Side-chain swaps in a minibinder against a group II intron maturase-specific domain

A helical surface crowded with lysines and arginines, yet broken by exposed aromatic and aliphatic side chains, poses a mixed chemical problem: a binder has to cover nonpolar groups without stranding the neighbouring charges away from water. Such is the site on this target, a group II intron maturase-specific domain-containing protein from Pseudomonadota.

Target sequence, possibly a single domain of the protein: MNVGSKGMAYPHINPCDKAVKKVKTRISEITARNQTWRPLDEVVRDMNRTLRGWSEYFHFRNSSAVFLKVKRFAEERLRIHLRKRYKVTNWKSAMIQFPRCVLYEKHGLYKLSTIAGWKMAHAST

Starting design, a 64-residue helical minibinder: MKKIKNPKEFGKWLHKKHFGKEPSEEEAKVYEEFVKDMMEFMEDEDLEDYEKHFEEDLEKEKNQ

Modelled complex:
Amino acid sequence: MNVGSKGMAYPHINPCDKAVKKVKTRISEITARNQTWRPLDEVVRDMNRTLRGWSEYFHFRNSSAVFLKVKRFAEERLRIHLRKRYKVTNWKSAMIQFPRCVLYEKHGLYKLSTIAGWKMAHAST
Amino acid sequence: MKKIKNPKEFGKWLHKKHFGKEPSEEEAKVYEEFVKDMMEFMEDEDLEDYEKHFEEDLEKEKNQ
């Protein structure tokens, strides 16, 4: 019979930290090596859904530093995925073949804004 | 075991690769945290690839 209270409580976990870990975990799953069989547009679409959803719910709660880390994390995960998919020799070569502009412009990665708040609203209009 | 040996210095190096310039003290702290994310979420093979290029660049700097 399971008592249901065996796990430890983590009273200092706040929802933004949990959500940040969740988004990084999900991006890692989507871009894993075992996902290179999937059409690339589907992989990027799943990444974008995840990033956009996280950004929309946590806009006011996250600092520019958090957005930057998640942004660079997504960029590096996609670059690693592309390296594995296209069998590029190493990370240095992948940086040359898949620079940031290619990730966004050619492959359509969702561009997280590092400017939260009022400037984001103005840029969107 | 295949972890990034010096996350602080690796982070500064990676920032330079991403932005083309040395980080400020605040930017360096952010990138040290980012490197810890890399170690948590990336496979050892990929981390070794990054570490190799970091070490190559360090060797190049010493010889200049």
């Amino acid at each position: 019979m399971n008592v249901g209270s065996k796990g430890m409580a983590y009273p200092h976990i706040n929802p933004c930290d949990k959500a940040v870990k969740k988004v990084k975990t999900r991006i890692s799953e989507i871009t894993a090596r075992n996902q290179t069989w999937r059409p690339l547009d589907e992989v990027v679409r799943d990444m974008n859904r995840t990033l956009r959803g996280w950004s929309e719910y946590f806009h006011f709660r996250n600092s520019s530093a958090v957005f930057l880390k998640v942004k660079r994390f997504a960029e590096e995960r996609l670059r690693i995925h592309l390296r594995k998919r296209y069998k590029v020799t190493n990370w240095k070569s992948a940086m040359i073949q898949f620079p940031r502009c290619v990730l966004y412009e050619k492959h359509g990665l969702y561009k997280l804004s590092t400017i939260a708040g009022w400037k984001m609203a103005h840029a969107s209009t | 075991m295949k972890k990034i040996k010096n996350p602080k210095e690796f982070g500064k190096w990676l920032h330079k690769k991403h932005f083309g310039k040395e980080p400020s003290e605040e930017e360096a702290k952010v990138y040290e945290e980012f490197v810890k994310d890399m170690m948590e979420f990336m496979e050892d093979e990929d981390l070794e690839d990054y570490e190799k290029h970091f070490e190559e660049d360090l060797e190049k700097e010493k010889n200049q």

All structures and changes in binding described here come from computation, not experiment. Each design is made from, and compared with, the parent, meaning the best design up to that point. Swaps are always in the binder.

1. K17→R + E43→I is predicted to bind far worse than the starting design, which remains the parent. There, K17 in helix 1 rests against target W91, and E43 in the loop forms a salt bridge with target R33. Isoleucine cannot supply that charge, but the new complex is too uncertain for its contacts to explain the result.

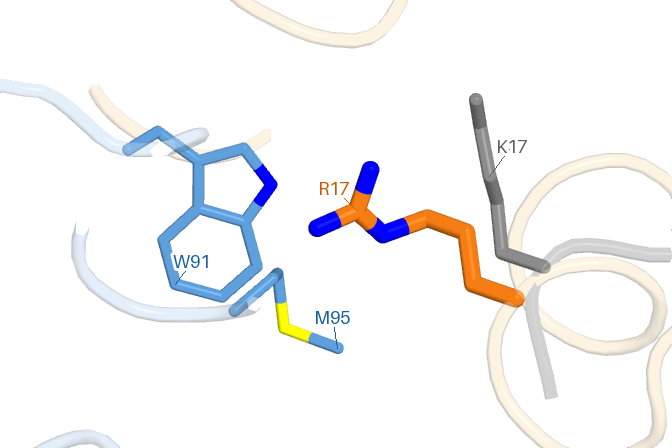
Binder swap K17→R with target W91 and M95, showing the old side chain in gray, the new one in orange and target residues in blue. Dashes in these pictures mark polar contacts in a single prediction; the text goes by what most predictions agree on, which may be fewer bonds.

2. F34→M + M42→E underperforms badly in silico and is dropped. In helix 2, M34 touches target R72, F73 and E76, as the phenylalanine does. Loop residue 42 trades packing against target I80 for a salt bridge with target R77, while binder H18 loses its backbone hydrogen bond to target R100. The ion pair may be a poor substitute for nonpolar contact, although neither swap is tested alone.

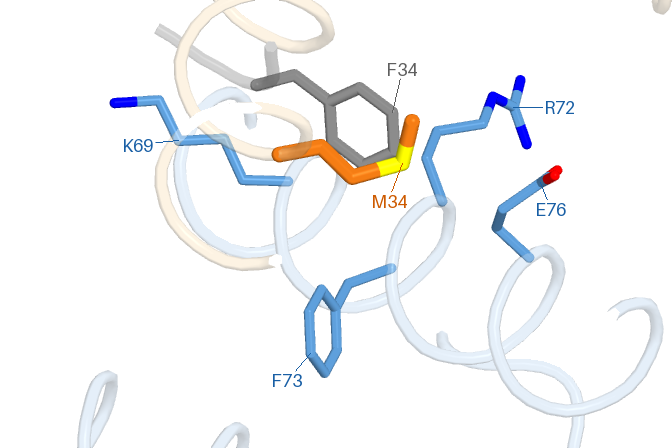
Binder swap F34→M with target K69, R72, F73 and E76.

3. E40→Y is expected to enhance affinity, and this design becomes the parent. The helix 2 glutamate forms a salt bridge with target K21, whereas tyrosine both hydrogen-bonds to that lysine and lies against it. The ring plausibly adds contact with the lysine's hydrocarbon stem while a polar link is preserved.

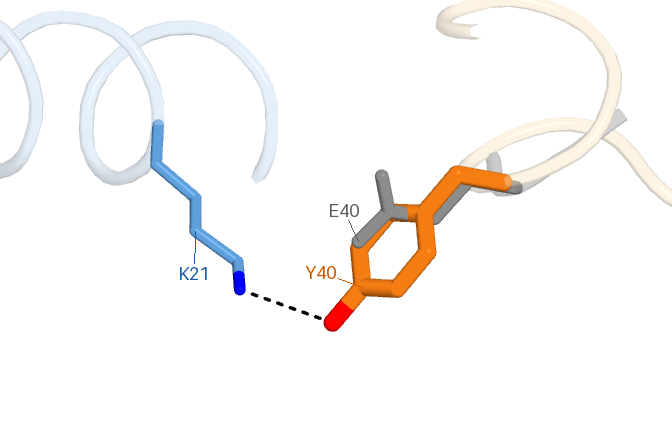
Binder swap E40→Y beside target K21.

4. With H18→E + F41→V, the modelled interaction gets much weaker, so the parent stands. H18 in helix 1 hydrogen-bonds to target E76, and F41 in helix 2 covers target K21, K24, T25 and F73. No reliable bound arrangement emerges for the variant, so repulsion from E76 and poorer coverage by valine remain conjectures.

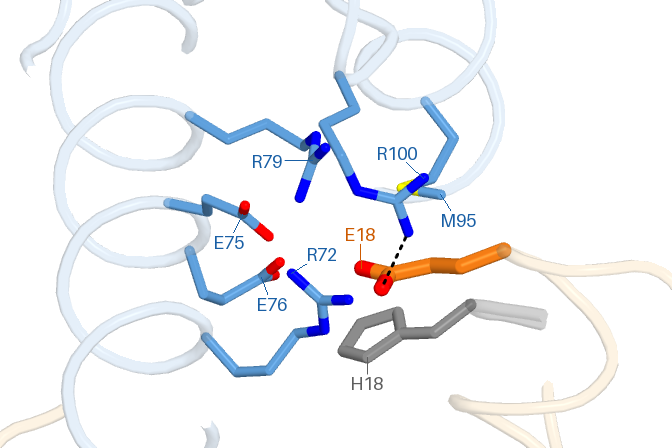
Binder swap H18→E among target R72, E76, R79 and R100.

5. H18→Y + M42→Y leaves predicted binding about unchanged and is not adopted. Y18 keeps a hydrogen bond to target E76 and adds others to target R79 and W91, but lacks the backbone bond to target R100. Residue 42 shifts from target F73 toward R77 while staying on I80. These gains and losses may cancel.

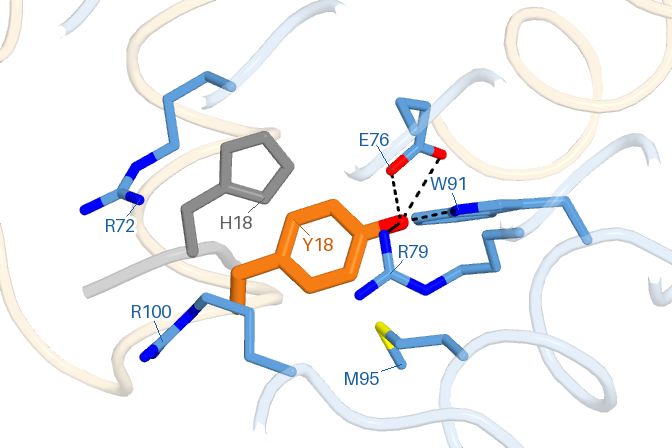
Binder swap H18→Y with target E76, R79, W91, M95 and R100.

6. F34→E + H53→N is expected to reduce affinity and is set aside. F34 lies against target K69, R72 and F73, whereas glutamate retains only K69 and pairs with target K24. In helix 3, N53 keeps the histidine's contacts with target W91 and K92 but not N90. Lost packing at either position could outweigh the new salt bridge.

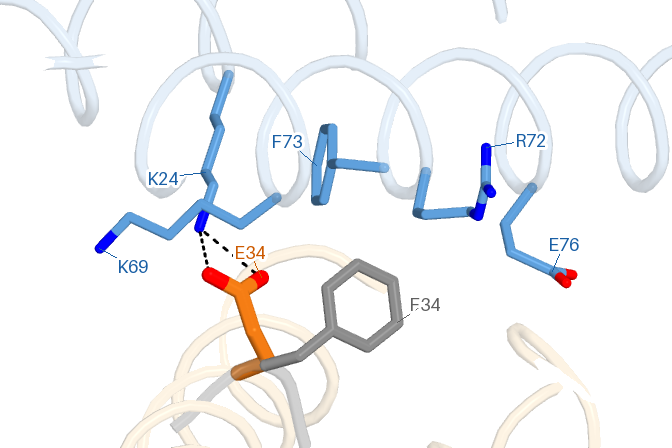
Binder swap F34→E with target K24, K69, R72 and F73.

7. F19→M + M42→F outperforms the parent in silico and replaces it. F42 extends the methionine's contacts with target F73 and I80 to include E76 and R77. In helix 1, M19 only grazes target R72 and R100, where phenylalanine rests on target L68, R72 and H122. Binder Y31 also gains a hydrogen bond to target R72. Broader coverage by F42 is a plausible contributor, but the two swaps cannot be separated.

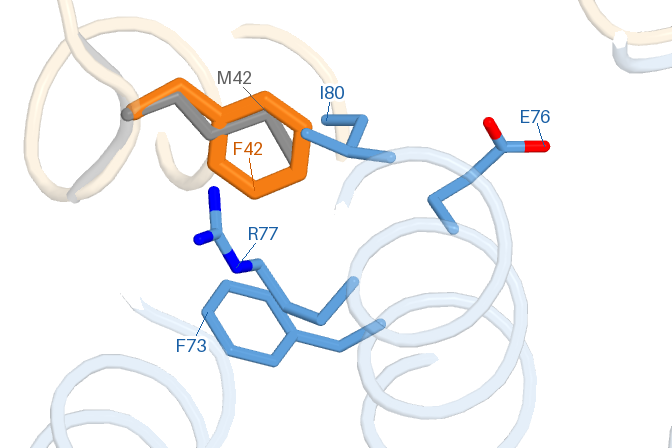
Binder swap M42→F with target F73, E76, R77 and I80.

8. E27→K + F42→Q is predicted to bind much worse and is discarded. K27 in helix 2 reaches target L68, whereas the glutamate has no lasting partner. Q42, however, hardly meets target E76, R77 and I80 and leaves F73 altogether. A flexible amide probably covers this patch less well than a phenyl ring, and added positive charge may not suit so basic a target.

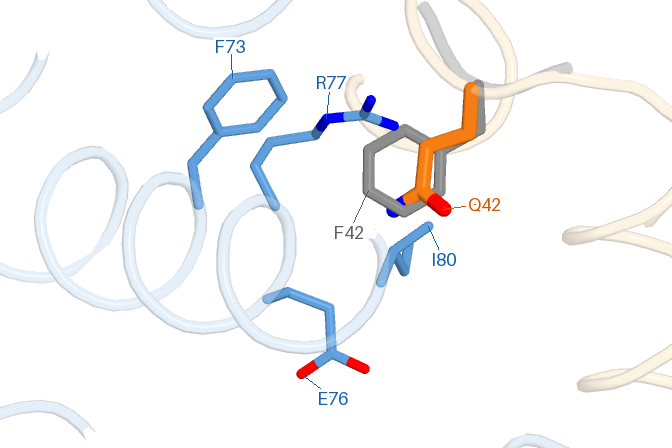
Binder swap F42→Q with target F73, E76, R77 and I80.

9. For H18→D + F42→Y, the modelled interaction is far weaker, and the parent is retained. D18 forms a salt bridge with target R72 but gives up the histidine's hydrogen bonds to target E76 and R100. Y42 keeps target R77 and I80 while losing F73 and E76. Tyrosine also misses F73 in design 5, suggesting that its hydroxyl changes how the ring sits.

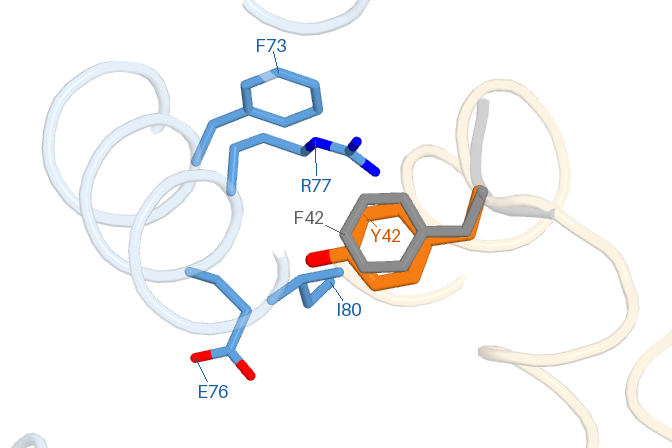
Binder swap F42→Y with target F73, E76, R77 and I80.

10. H18→Y + Y50→R underperforms by a wide margin in silico and is not kept. Y18 still hydrogen-bonds to target E76 but loses the backbone link to target R100. In helix 3, R50 replaces the tyrosine's hydrogen bond and packing at target E76 with a salt bridge, while remaining against target I80 and W91. Since Y18 is tolerated in design 5, suspicion falls on placing a charge between these nonpolar groups, though the backgrounds differ.

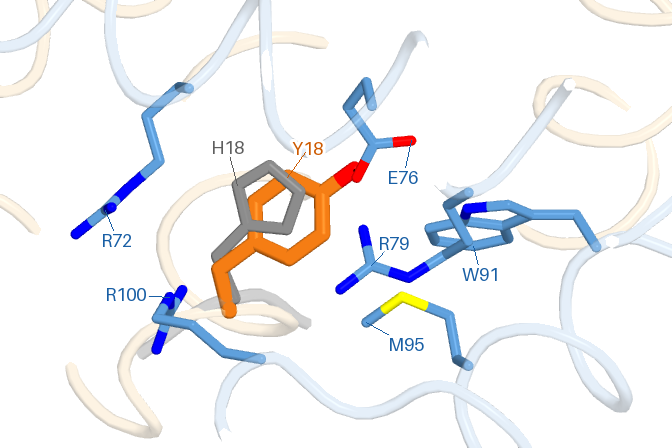
Binder swap H18→Y among target R72, E76, W91, M95 and R100.

11. H18→Q + F34→Q is expected to reduce affinity sharply, leaving the parent in place. Of the histidine's contacts, Q18 preserves only the hydrogen bond to target E76. Q34 merely brushes target R72 and E76, whereas phenylalanine presses on both and on target K69 and F73. The amides apparently fail to replace the packing of the rings.

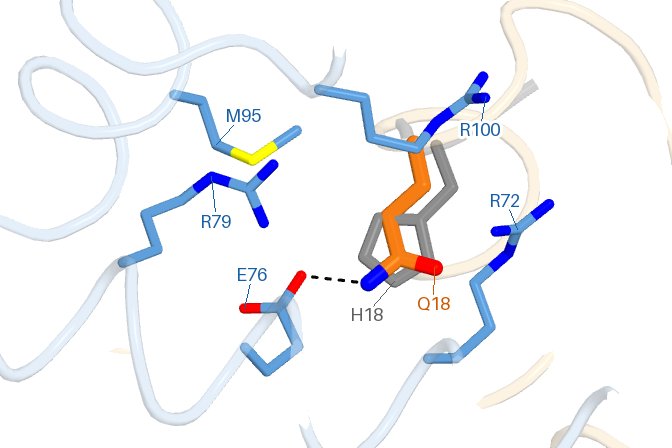
Binder swap H18→Q with target R72, E76 and R100.

12. F34→L + Y40→E is predicted to bind better and becomes the parent. L34 holds target K69, R72 and F73 but not E76, and nearby binder V30 gains contact with target A65 and L68. Residue 40 goes from resting on target K21 back to its original salt bridge. Because glutamate alone fares worse than tyrosine in the comparison of design 3, leucine is the likelier source of the gain, perhaps by letting helix 2 settle closer.

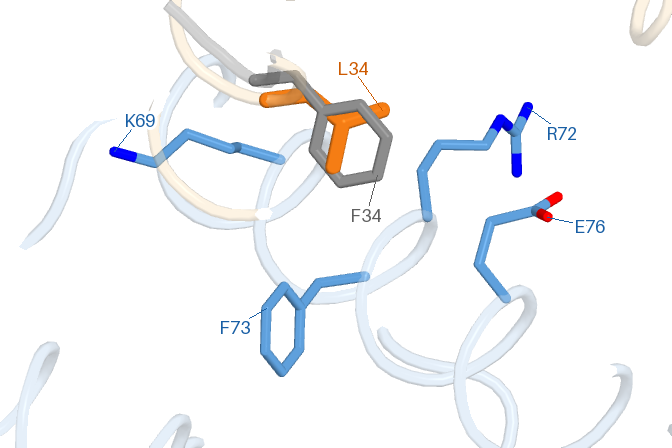
Binder swap F34→L with target K69, R72, F73 and E76.

13. K17→Q + F41→E performs about level with the parent in silico and is not carried forward. Q17 lies on target W91, as lysine does. E41 loses the ring's contact with target K24, keeps T25 and F73, and hydrogen-bonds to target T25 and S28. These hydroxyl partners may compensate for the lost ring.

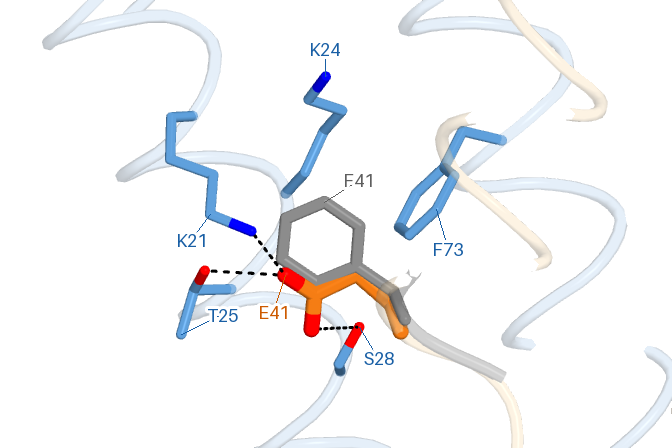
Binder swap F41→E with target K24, T25, S28 and F73.

14. With K17→D + E43→Y, the modelled interaction weakens greatly, and both swaps are dropped. D17 still touches target W91, but binder L14 no longer does. Y43 leans on target R33 in place of the glutamate's salt bridge. As in design 1, removing that charge may be costly, although both designs also alter position 17.

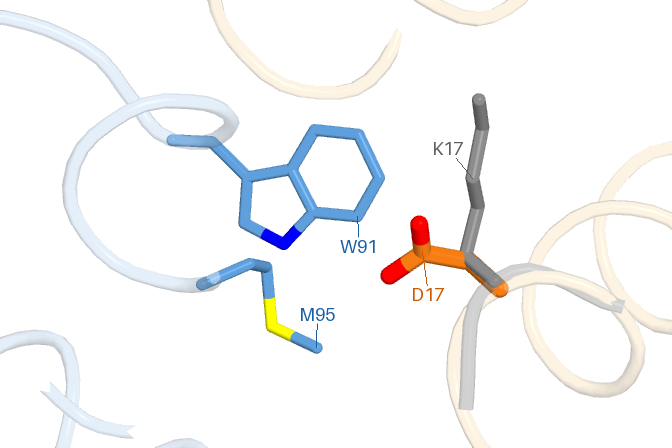
Binder swap K17→D beside target W91 and M95.

15. W13→Y + M19→W is predicted to bind worse, so the parent stays. Residue 13 in helix 1 remains on target W91, and W19 adds target R72 to the methionine's contact with R100. Binder Y31, however, loses its hydrogen bond to target R72, and binder Y50 its packing against target E76. The bulky new indole may disturb its neighbours, or the smaller ring at 13 may offer less support.

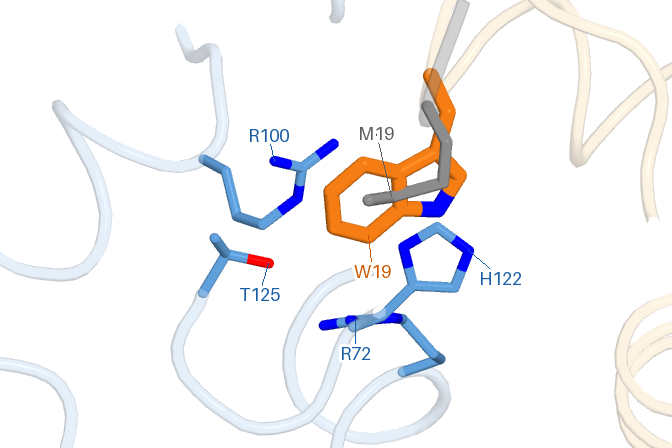
Binder swap M19→W with target R72, R100, H122 and T125.

16. M19→R + E40→W underperforms severely in silico and is rejected. Where methionine rests on target R100, R19 brings positive charge close to both target R72 and R100. W40 gives up the salt bridge with target K21 and finds no stable contact, while binder H18 loses its backbone bond to target R100. Repulsion and the lost pairing probably both contribute.

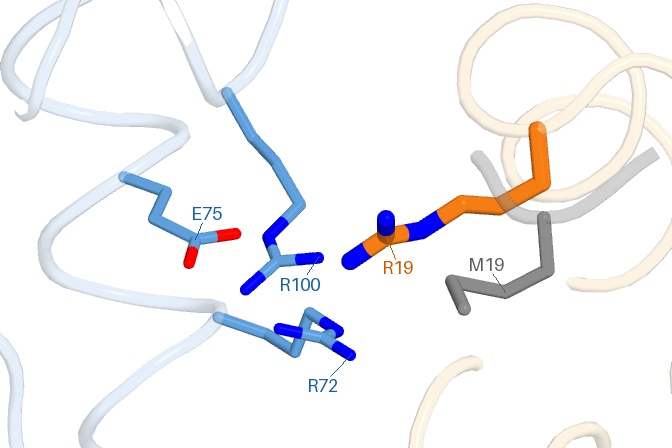
Binder swap M19→R with target R72, E75 and R100.

The best design overall is design 12, which differs from the start by F19→M + F34→L + M42→F. It is predicted to bind far better than the starting design, and its interface is modelled with confidence.

Final sequence: MKKIKNPKEFGKWLHKKHMGKEPSEEEAKVYEELVKDMMEFFEDEDLEDYEKHFEEDLEKEKNQ

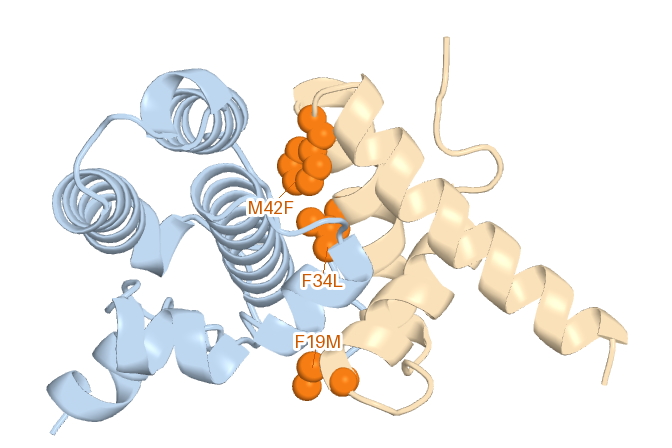
The whole final complex, with the target in pale blue, the binder in pale orange and side chains that differ from the start as orange spheres.

Against this target, the predictions favor a nonpolar centre ringed by acidic side chains, although most of the evidence comes from paired swaps. At the centre, they favor phenylalanine at binder position 42, spanning target F73 and I80, and leucine at 34, against target K69, R72 and F73. Designs with glutamate or glutamine at either position are all predicted to bind worse, even when a new salt bridge forms. Binder H18 and Y50 combine ring packing with hydrogen bonds to target E76. Tyrosine can be tolerated at 18, but designs with an acid or glutamine there, or arginine at 50, fare poorly. Target W91 stays covered by binder W13, L14, K17, D49, Y50 and H53.

At the rim, the favored design pairs binder E43 and E45 with target R33, binder D37 with target K24 and K69, and binder D46 and D49 with target R83, though only E43 is varied among these. Binder position 40 can engage target K21 with glutamate or tyrosine, the latter preferred in the only direct comparison, and position 41 appears to accept phenylalanine or a hydrogen-bonding glutamate. At binder position 19, between target R72 and R100, the predictions favor a neutral, flexible side chain such as methionine and argue against extra bulk or positive charge.